How does a nanobody grip an enzyme built to handle nucleotides? The target is a bacterial oxidized purine nucleoside triphosphate hydrolase, and its surface mixes oily side chains with acidic and basic ones. A binder has to cover the former without burying charges that have no partner.

The target's sequence: MKIDWERWVPKDRAVLTFIRCAGRLLLIVKKRGLGQGKVNAPGGRIEASETPEQAAVRETREEVGLTPAGLRAAGCLDFAFADGYSLSCRVFTADGFSGVLTETDEAAPFWCAETDIPYDRMWADDRLWIPLMLDGKGFEGRFIFDGDRMLWHRLTITRQ

The starting nanobody: QVQLQESGGGLVQAGGSLRLSCAASGSTSSIAITGWYRQAPGKEREFVAGISSSGFTNYADSVKGRFTISRDNDTVYLQMNSLKPEDTAVYYCAAISPRNRGDRDEADYWGQGTQVTVSS

Here is the predicted structure of the unmutated complex.
């Protein structure tokens, strides 16, 4: 499978937001259903009328009840799938927040030490780029997937 | 886009078996996990079983040992053995993608459902 990444245009766009506080990262674990036990950061699809920053704020509020503060763009992840589907995800960090942390029926938020991230319960690409994010580097990840199996990847540091 | 189509529902006596099928079409390589939910009249929809594209399976406690989920390419099967009247429900095929996990819905894609009725 060959992708012309220079002219690549994603079918969908999404965000992920990592709130960092005192050496900890706010993550969520899915409590039930198909993805039960999977760990991710707050995130979701960007709506047609939103900027990526607006989507990051909205999704974080909806999923964990918090409004992120000090939002910064950390990187971009481009996912191509073997059948031609594609998704581009903007990654943000936040150095603060307001609101009251809220557990839902679907997901439980938890603070995770940045030195003890449960990559085995996360999607396959996360272990590749999260360390760059935590080290304050800008990054661009390009990935080819078949379902939950990563077939190929390339990471580029875009800001030292 | 992903479309999910269920088949194989029907009427069966207690102790019997049924095999449900879920055929996926469209952007199926974007599916990370496919599985089944069910909803009895007047009750909340509940998870039944799921299978990832890499083969990991997960089952609700109420069906362990009786139901088996499997997949063959873009088709996911639910073999239901030792059926009980409490298994009567509409069974829905459902799927999630790797990067759309922040949605409050239990799944990103849903089928229309297939009725399973277990008579006592």
């Amino acid at each position: 499978m060959k992708i012309d990444w220079e002219r690549w245009v994603p079918k969908d766009r999404a965000v992920l937001t990592f709130i960092r506080c005192a050496g900890r990262l706010l993550l969520i674990v899915k409590k039930r259903g198909l993805g039960q036990g999977k760990v991710n950061a707050p995130g979701g699809r960007i709506e047609a009328s939103e900027t990526p920053e607006q989507a990051a704020v909205r999704e974080t509020r909806e999923e964990v009840g918090l409004t992120p503060a000090g939002l910064r763009a950390a990187g971009c992840l481009d996912f191509a799938f073997a059948d031609g589907y594609s998704l581009s995800c903007r990654v943000f960090t936040a150095d603060g927040f307001s609101g009251v942390l809220t557990e839902t029926d679907e997901a439980a938020p938890f603070w995770c030490a940045e030195t003890d991230i449960p990559y085995d319960r996360m999607w396959a690409d996360d272990r590749l780029w999260i360390p760059l994010m935590l080290d304050g580097k800008g990054f661009e990840g390009r990935f080819i997937f078949d379902g939950d199996r990563m077939l190929w990847h390339r990471l580029t540091i875009t800001r030292q | 886009q992903v479309q999910l189509q269920e088949s194989g529902g029907g009427l069966v006596q207690a102790g019997g078996s049924l095999r449900l099928s879920c055929a996926a079409s469209g952007s199926t390589s974007s599916i990370a996990i496919t599985g089944w939910y069910r909803q009895a009249p007047g009750k909340e929809r509940e998870f039944v079983a799921g299978i990832s594209s890499s083969g990991f399976t997960n089952y609700a406690d109420s069906v362990k040992g009786r139901f088996t989920i499997s997949r063959d390419n873009d088709t996911v099967y639910l073999q239901m053995n030792s059926l009980k009247p409490e298994d009567t429900a509409v069974y829905y095929c459902a799927a999630i993608s790797p990067r759309n996990r922040g949605d409050r819905d239990e799944a990103d894609y849903w089928g229309q459902g297939t009725q399973v009725t277990v008579s006592s």

All structures and outcomes here are computed, so every effect on binding is a prediction rather than a measurement. Numbering runs sequentially along each chain, with no antibody scheme.

## N100S and G102F

In the binder's CDR3 loop, Asn100 only grazes the target's Arg45, and Gly102 brushes its Gly43, Glu59 and Glu63. Can the N100S, G102F mutant out-bind the starting design? Yes, by a wide predicted margin, and both replacements carry forward.

The pose shifts. Phe102 settles against the target's Ala14, Leu16, Phe79, Leu87 and Cys89, while Ser100 makes a backbone hydrogen bond to its Lys30. Filling an oily pocket plausibly helps, though the two replacements share the credit.

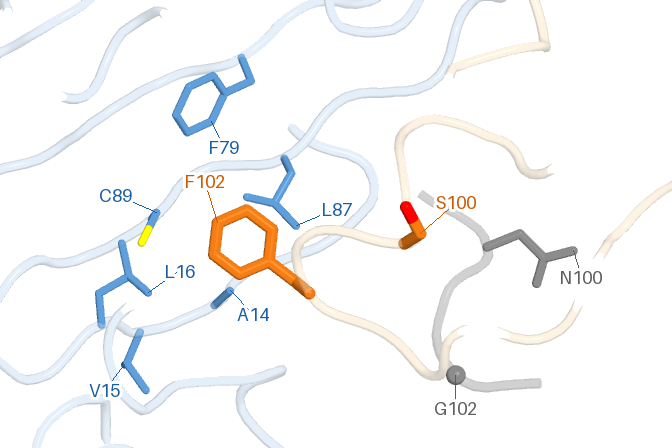
G102F and N100S near the target's Ala14, Leu16, Phe79 and Leu87, with old side chains gray, new ones orange and target residues blue. The close-ups each come from a single predicted structure, whose polar contacts are dashed; a bond that most other predictions lack is treated as absent in the text.

## S52M and S53R

In CDR2, Ser52 and Ser53 both hydrogen-bond to the target's Asp148, and Ser53 also reaches the backbone of its Asp146. Should we expect S52M with S53R to boost binding? Yes, a boost is predicted, and this becomes the best design so far.

Met52 rests against the target's Gly35, Lys38 and Asp148. Arg53 keeps a backbone hydrogen bond to Asp148 and forms a salt bridge with Asp146. A positive charge seems well suited to this acidic loop.

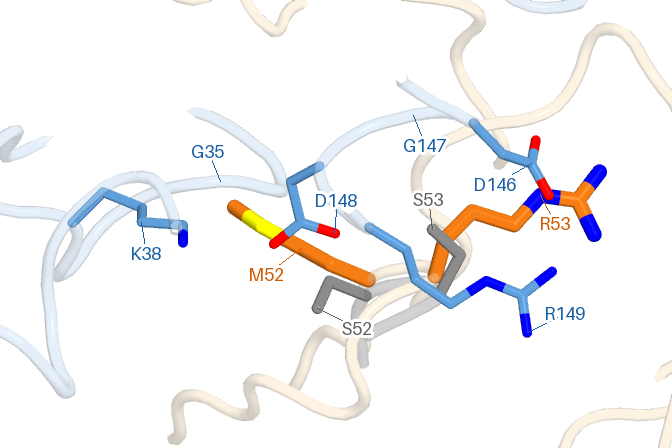
S52M and S53R beside the target's Lys38, Asp146 and Asp148.

## I33L

Ile33, in CDR1, leans on the target's Leu34. Which binds more strongly, I33L or the best design so far? The model favors keeping isoleucine.

Leucine still touches Leu34 and adds the target's Gly35, but the binder's Met52 and Asp105 lose their packing on that glycine. The different branching may disturb these neighbors.

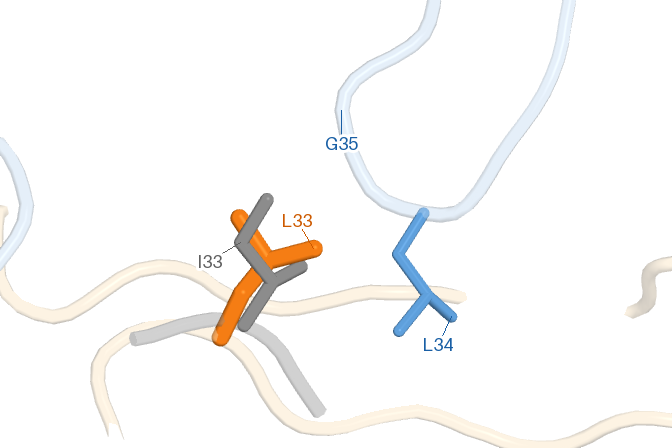
I33L beside the target's Leu34 and Gly35.

## R53Y and S100R

The binder's Arg53 pairs with the target's Asp146, and Ser100 lies against the target's Phe81. Is R53Y with S100R better, worse or a tie? Far worse, by prediction.

Tyr53 retains only the backbone hydrogen bond to Asp148, and Arg100 finds no steady partner. Either loss could be responsible.

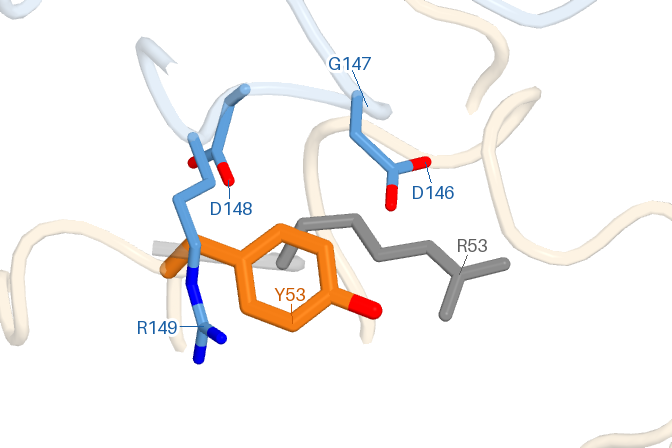
R53Y beside the target's Asp146 and Asp148.

## R53S

R53S restores the original serine where the binder's arginine meets the target's Asp146, with Met52 still in place. Does that leave affinity intact? No, predicted affinity drops sharply.

Serine hydrogen-bonds to the target's Asp148 but has no hold on Asp146. This single replacement shows that Arg53 matters in the model, probably through its reach and charge.

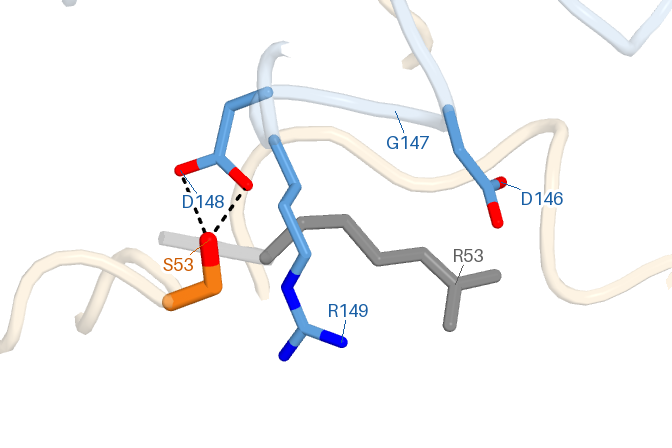
R53S beside the target's Asp146 and Asp148.

## G35S and R99K

The binder's Gly35 skims the target's Leu34, while Arg99 forms a salt bridge with the target's Asp83 and lies on its Tyr85. Can G35S with R99K out-bind the best design so far? No, it is predicted to fall far short.

Ser35 adds no real contact. Lys99 keeps Tyr85 but loses the salt bridge, so positive charge alone may not substitute for arginine's shape. The serine could also contribute to the decline.

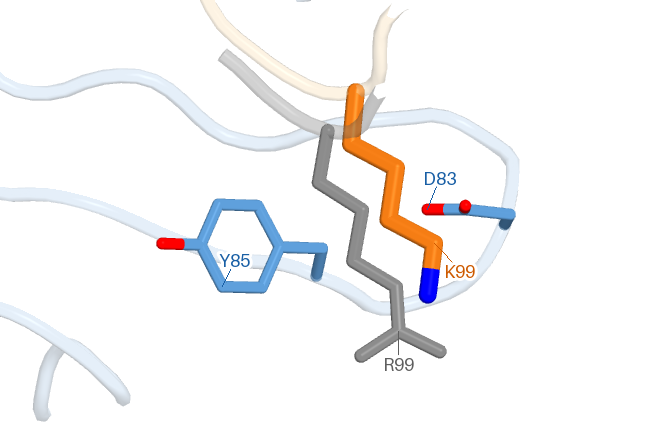
R99K beside the target's Asp83 and Tyr85.

## R53Y

This time R53Y comes alone, replacing the binder's partner for the target's Asp146. Should we expect stronger binding? No, expect a decline.

Tyr53 lies against the target's Arg149, which may partly offset the missing salt bridge and explain why it fares less badly than serine. The steeper fall with R53Y and S100R together suggests that Arg100 does harm of its own.

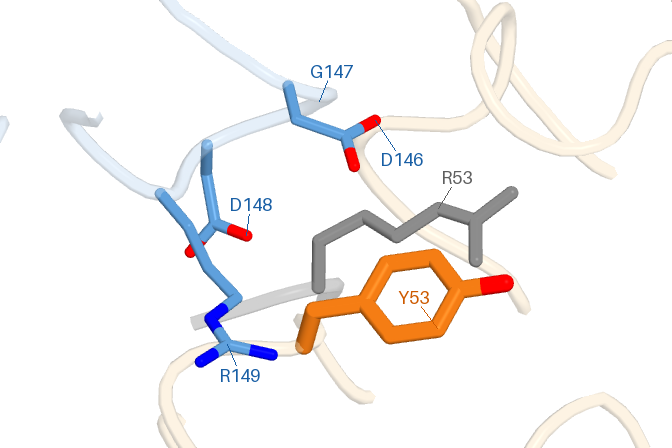
R53Y beside the target's Asp146, Asp148 and Arg149.

## S30G and D105N

The binder's Ser30 hardly meets the target's Asp83. Asp105 forms a salt bridge with the target's Lys30, packs on its Gly33 and Gly35, and shares a backbone hydrogen bond with its Leu34. Which binds more strongly, S30G with D105N or the best design so far? The latter, by a large computed margin.

Gly30 remains marginal, and Asn105 merely brushes Lys30. Losing the negative charge is a likely cause, although glycine may also loosen CDR1.

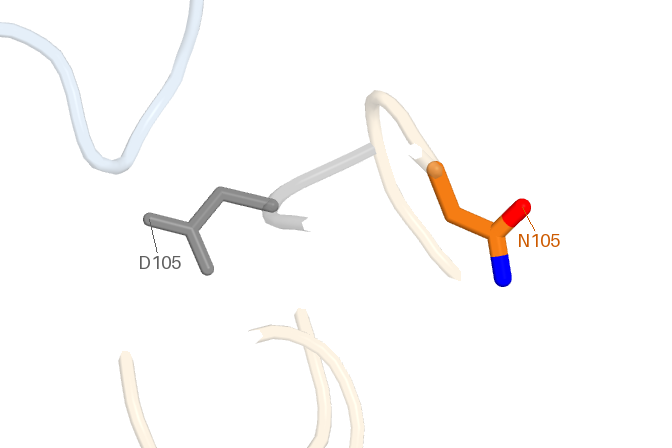
D105N, with the old binder laid onto the new pose.

## R99Y and S100E

The binder's Arg99 holds the target's Asp83 and Tyr85, and Ser100 touches its Phe81. Does R99Y with S100E come out better, worse or tied? Much worse in the model.

Tyr99 turns to the target's Phe81 and Trp123, and Glu100 makes only glancing contact with Trp123. The new aromatic packing apparently cannot make up for what the pair gives away.

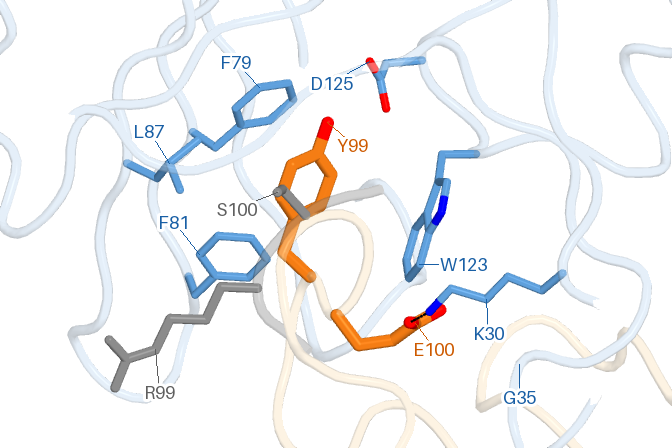
R99Y and S100E near the target's Phe81 and Trp123.

## S54K

The binder's Ser54 hydrogen-bonds to the target's Asp148 through both backbone and side chain, and sits against its Arg149. Does S54K preserve affinity? No, computed affinity falls steeply.

The pose shifts, leaving Lys54 faintly touching the target's Asp120. Even beside an acidic loop, lysine seems a poor substitute for a small, closely fitted hydroxyl.

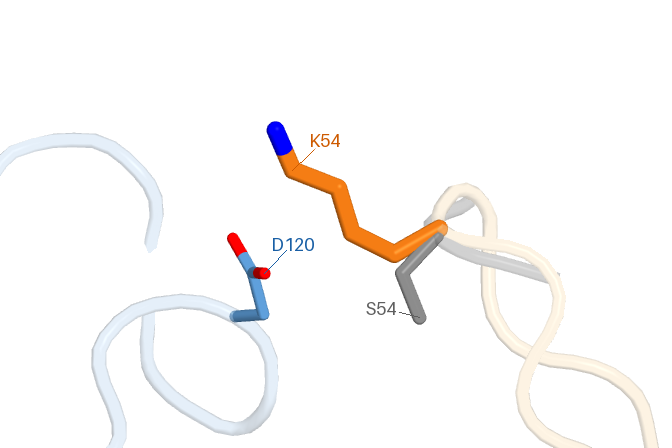
S54K near the target's Asp120.

## R99T

R99T changes only the binder's arginine that contacts the target's Asp83 and Tyr85. Can this mutant out-bind the best design so far? No, it is predicted to trail badly.

Thr99 keeps Tyr85 and gains a hydrogen bond to the target's Arg45, but the salt bridge is gone. Lysine and tyrosine lose it too, which points to the Asp83 pairing as the important feature.

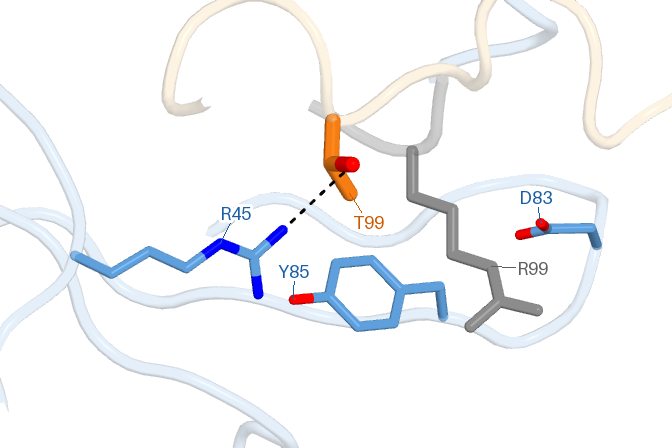
R99T among the target's Arg45, Asp83 and Tyr85.

## I96A

Ile96, in CDR3, presses against the target's Leu34. Should we expect I96A to boost binding? Yes, a boost is predicted, and the alanine carries forward into the best design so far.

Ala96 scarcely reaches Leu34, and no new contact appears. The contacts don't explain this gain, though relief of crowding is one possibility.

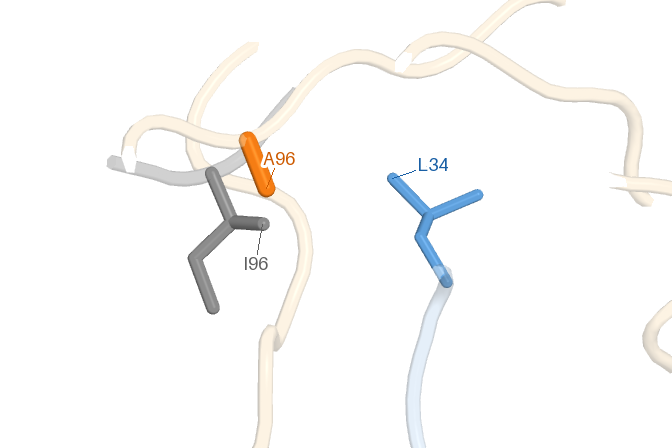
I96A beside the target's Leu34.

## R99F and F102W

The binder's Arg99 pairs with the target's Asp83, and Phe102 nestles among the target's Ala14, Leu16, Gly43, Gly44 and Leu87. Which binds more strongly, R99F with F102W or the best design so far? The mutant is predicted to be far weaker.

Phe99 keeps only Tyr85. Trp102 stays in the pocket, trading Leu16 and Gly43 for the target's Phe79. Since removing Arg99 is already costly, tryptophan's own effect remains unclear.

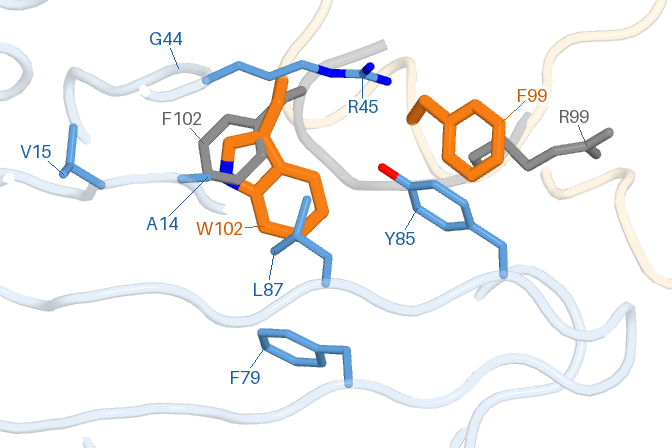
F102W and R99F near the target's Ala14, Phe79, Tyr85 and Leu87.

## I33V and S100A

The binder's Ile33 touches the target's Leu34, and Ser100 now hydrogen-bonds to the target's Arg45 as well as touching its Phe81. Is I33V with S100A better, worse or a tie? The prediction is much worse.

Val33 still meets Leu34, but Ala100 loses both of serine's contacts. The missing hydroxyl is a plausible cause, though the smaller valine cannot be ruled out.

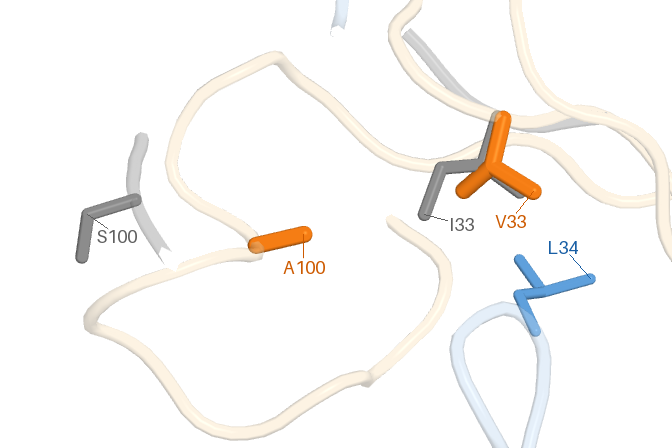
I33V and S100A, with the target's Leu34 drawn.

## D105V

The binder's Asp105 engages the target's Lys30, Leu34 and Gly35. Does D105V leave affinity intact? No, modeled affinity drops heavily.

Val105 has no lasting contact with the target, and the binder's Arg99 also loses its salt bridge to Asp83. Together with the asparagine mutant, this suggests that the carboxylate helps anchor CDR3.

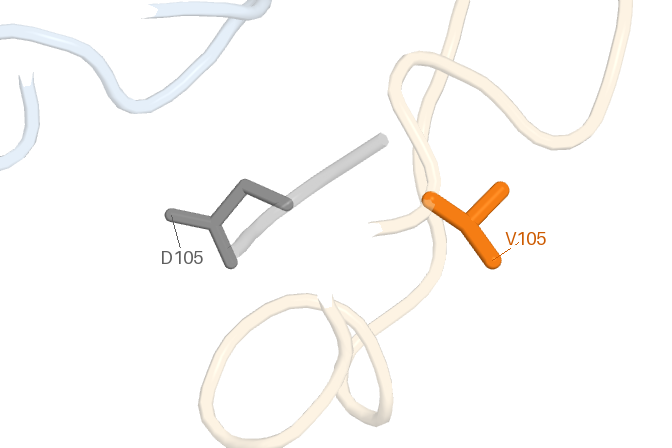
D105V, with the old binder laid onto the new pose.

## What this target wants

The best design overall carries S52M, S53R, I96A, N100S and G102F. It is predicted to bind far better than the starting nanobody, with a confidently modeled interface.

Its sequence: QVQLQESGGGLVQAGGSLRLSCAASGSTSSIAITGWYRQAPGKEREFVAGIMRSGFTNYADSVKGRFTISRDNDTVYLQMNSLKPEDTAVYYCAAASPRSRFDRDEADYWGQGTQVTVSS

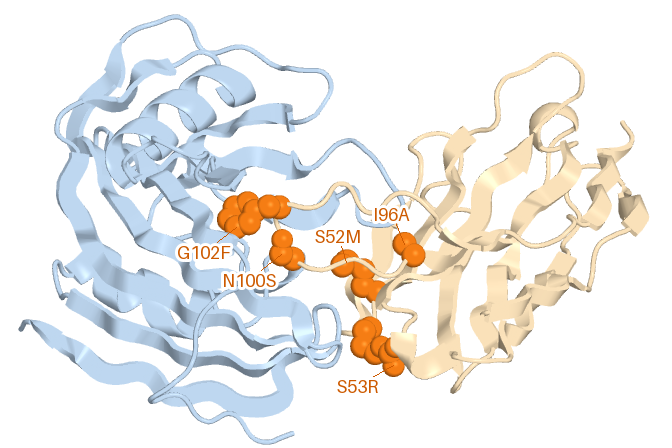
The final complex, with the target pale blue, the binder pale orange and the changed side chains as orange spheres.

The predictions favor a hydrophobic anchor surrounded by matched charges. The binder's Phe102 fills the pocket around the target's Ala14, Leu16 and Leu87. Single replacements support arginine at binder position 53 for the target's Asp146, arginine at 99 for its Asp83, and aspartate at 105 for its Lys30. The binder's Arg101, never varied, adds salt bridges to the target's Asp125 and Asp126.

Between these anchors, the models favor serine at binder position 54 and, less certainly, at 100, each offering a hydrogen bond. Around the target's Leu34, they prefer isoleucine at binder position 33 and a small alanine at 96. Met52 adds packing but was never tested alone.

The predictions argue against trading those salt bridges for aromatic or neutral side chains, or putting long charged residues where the serines sit.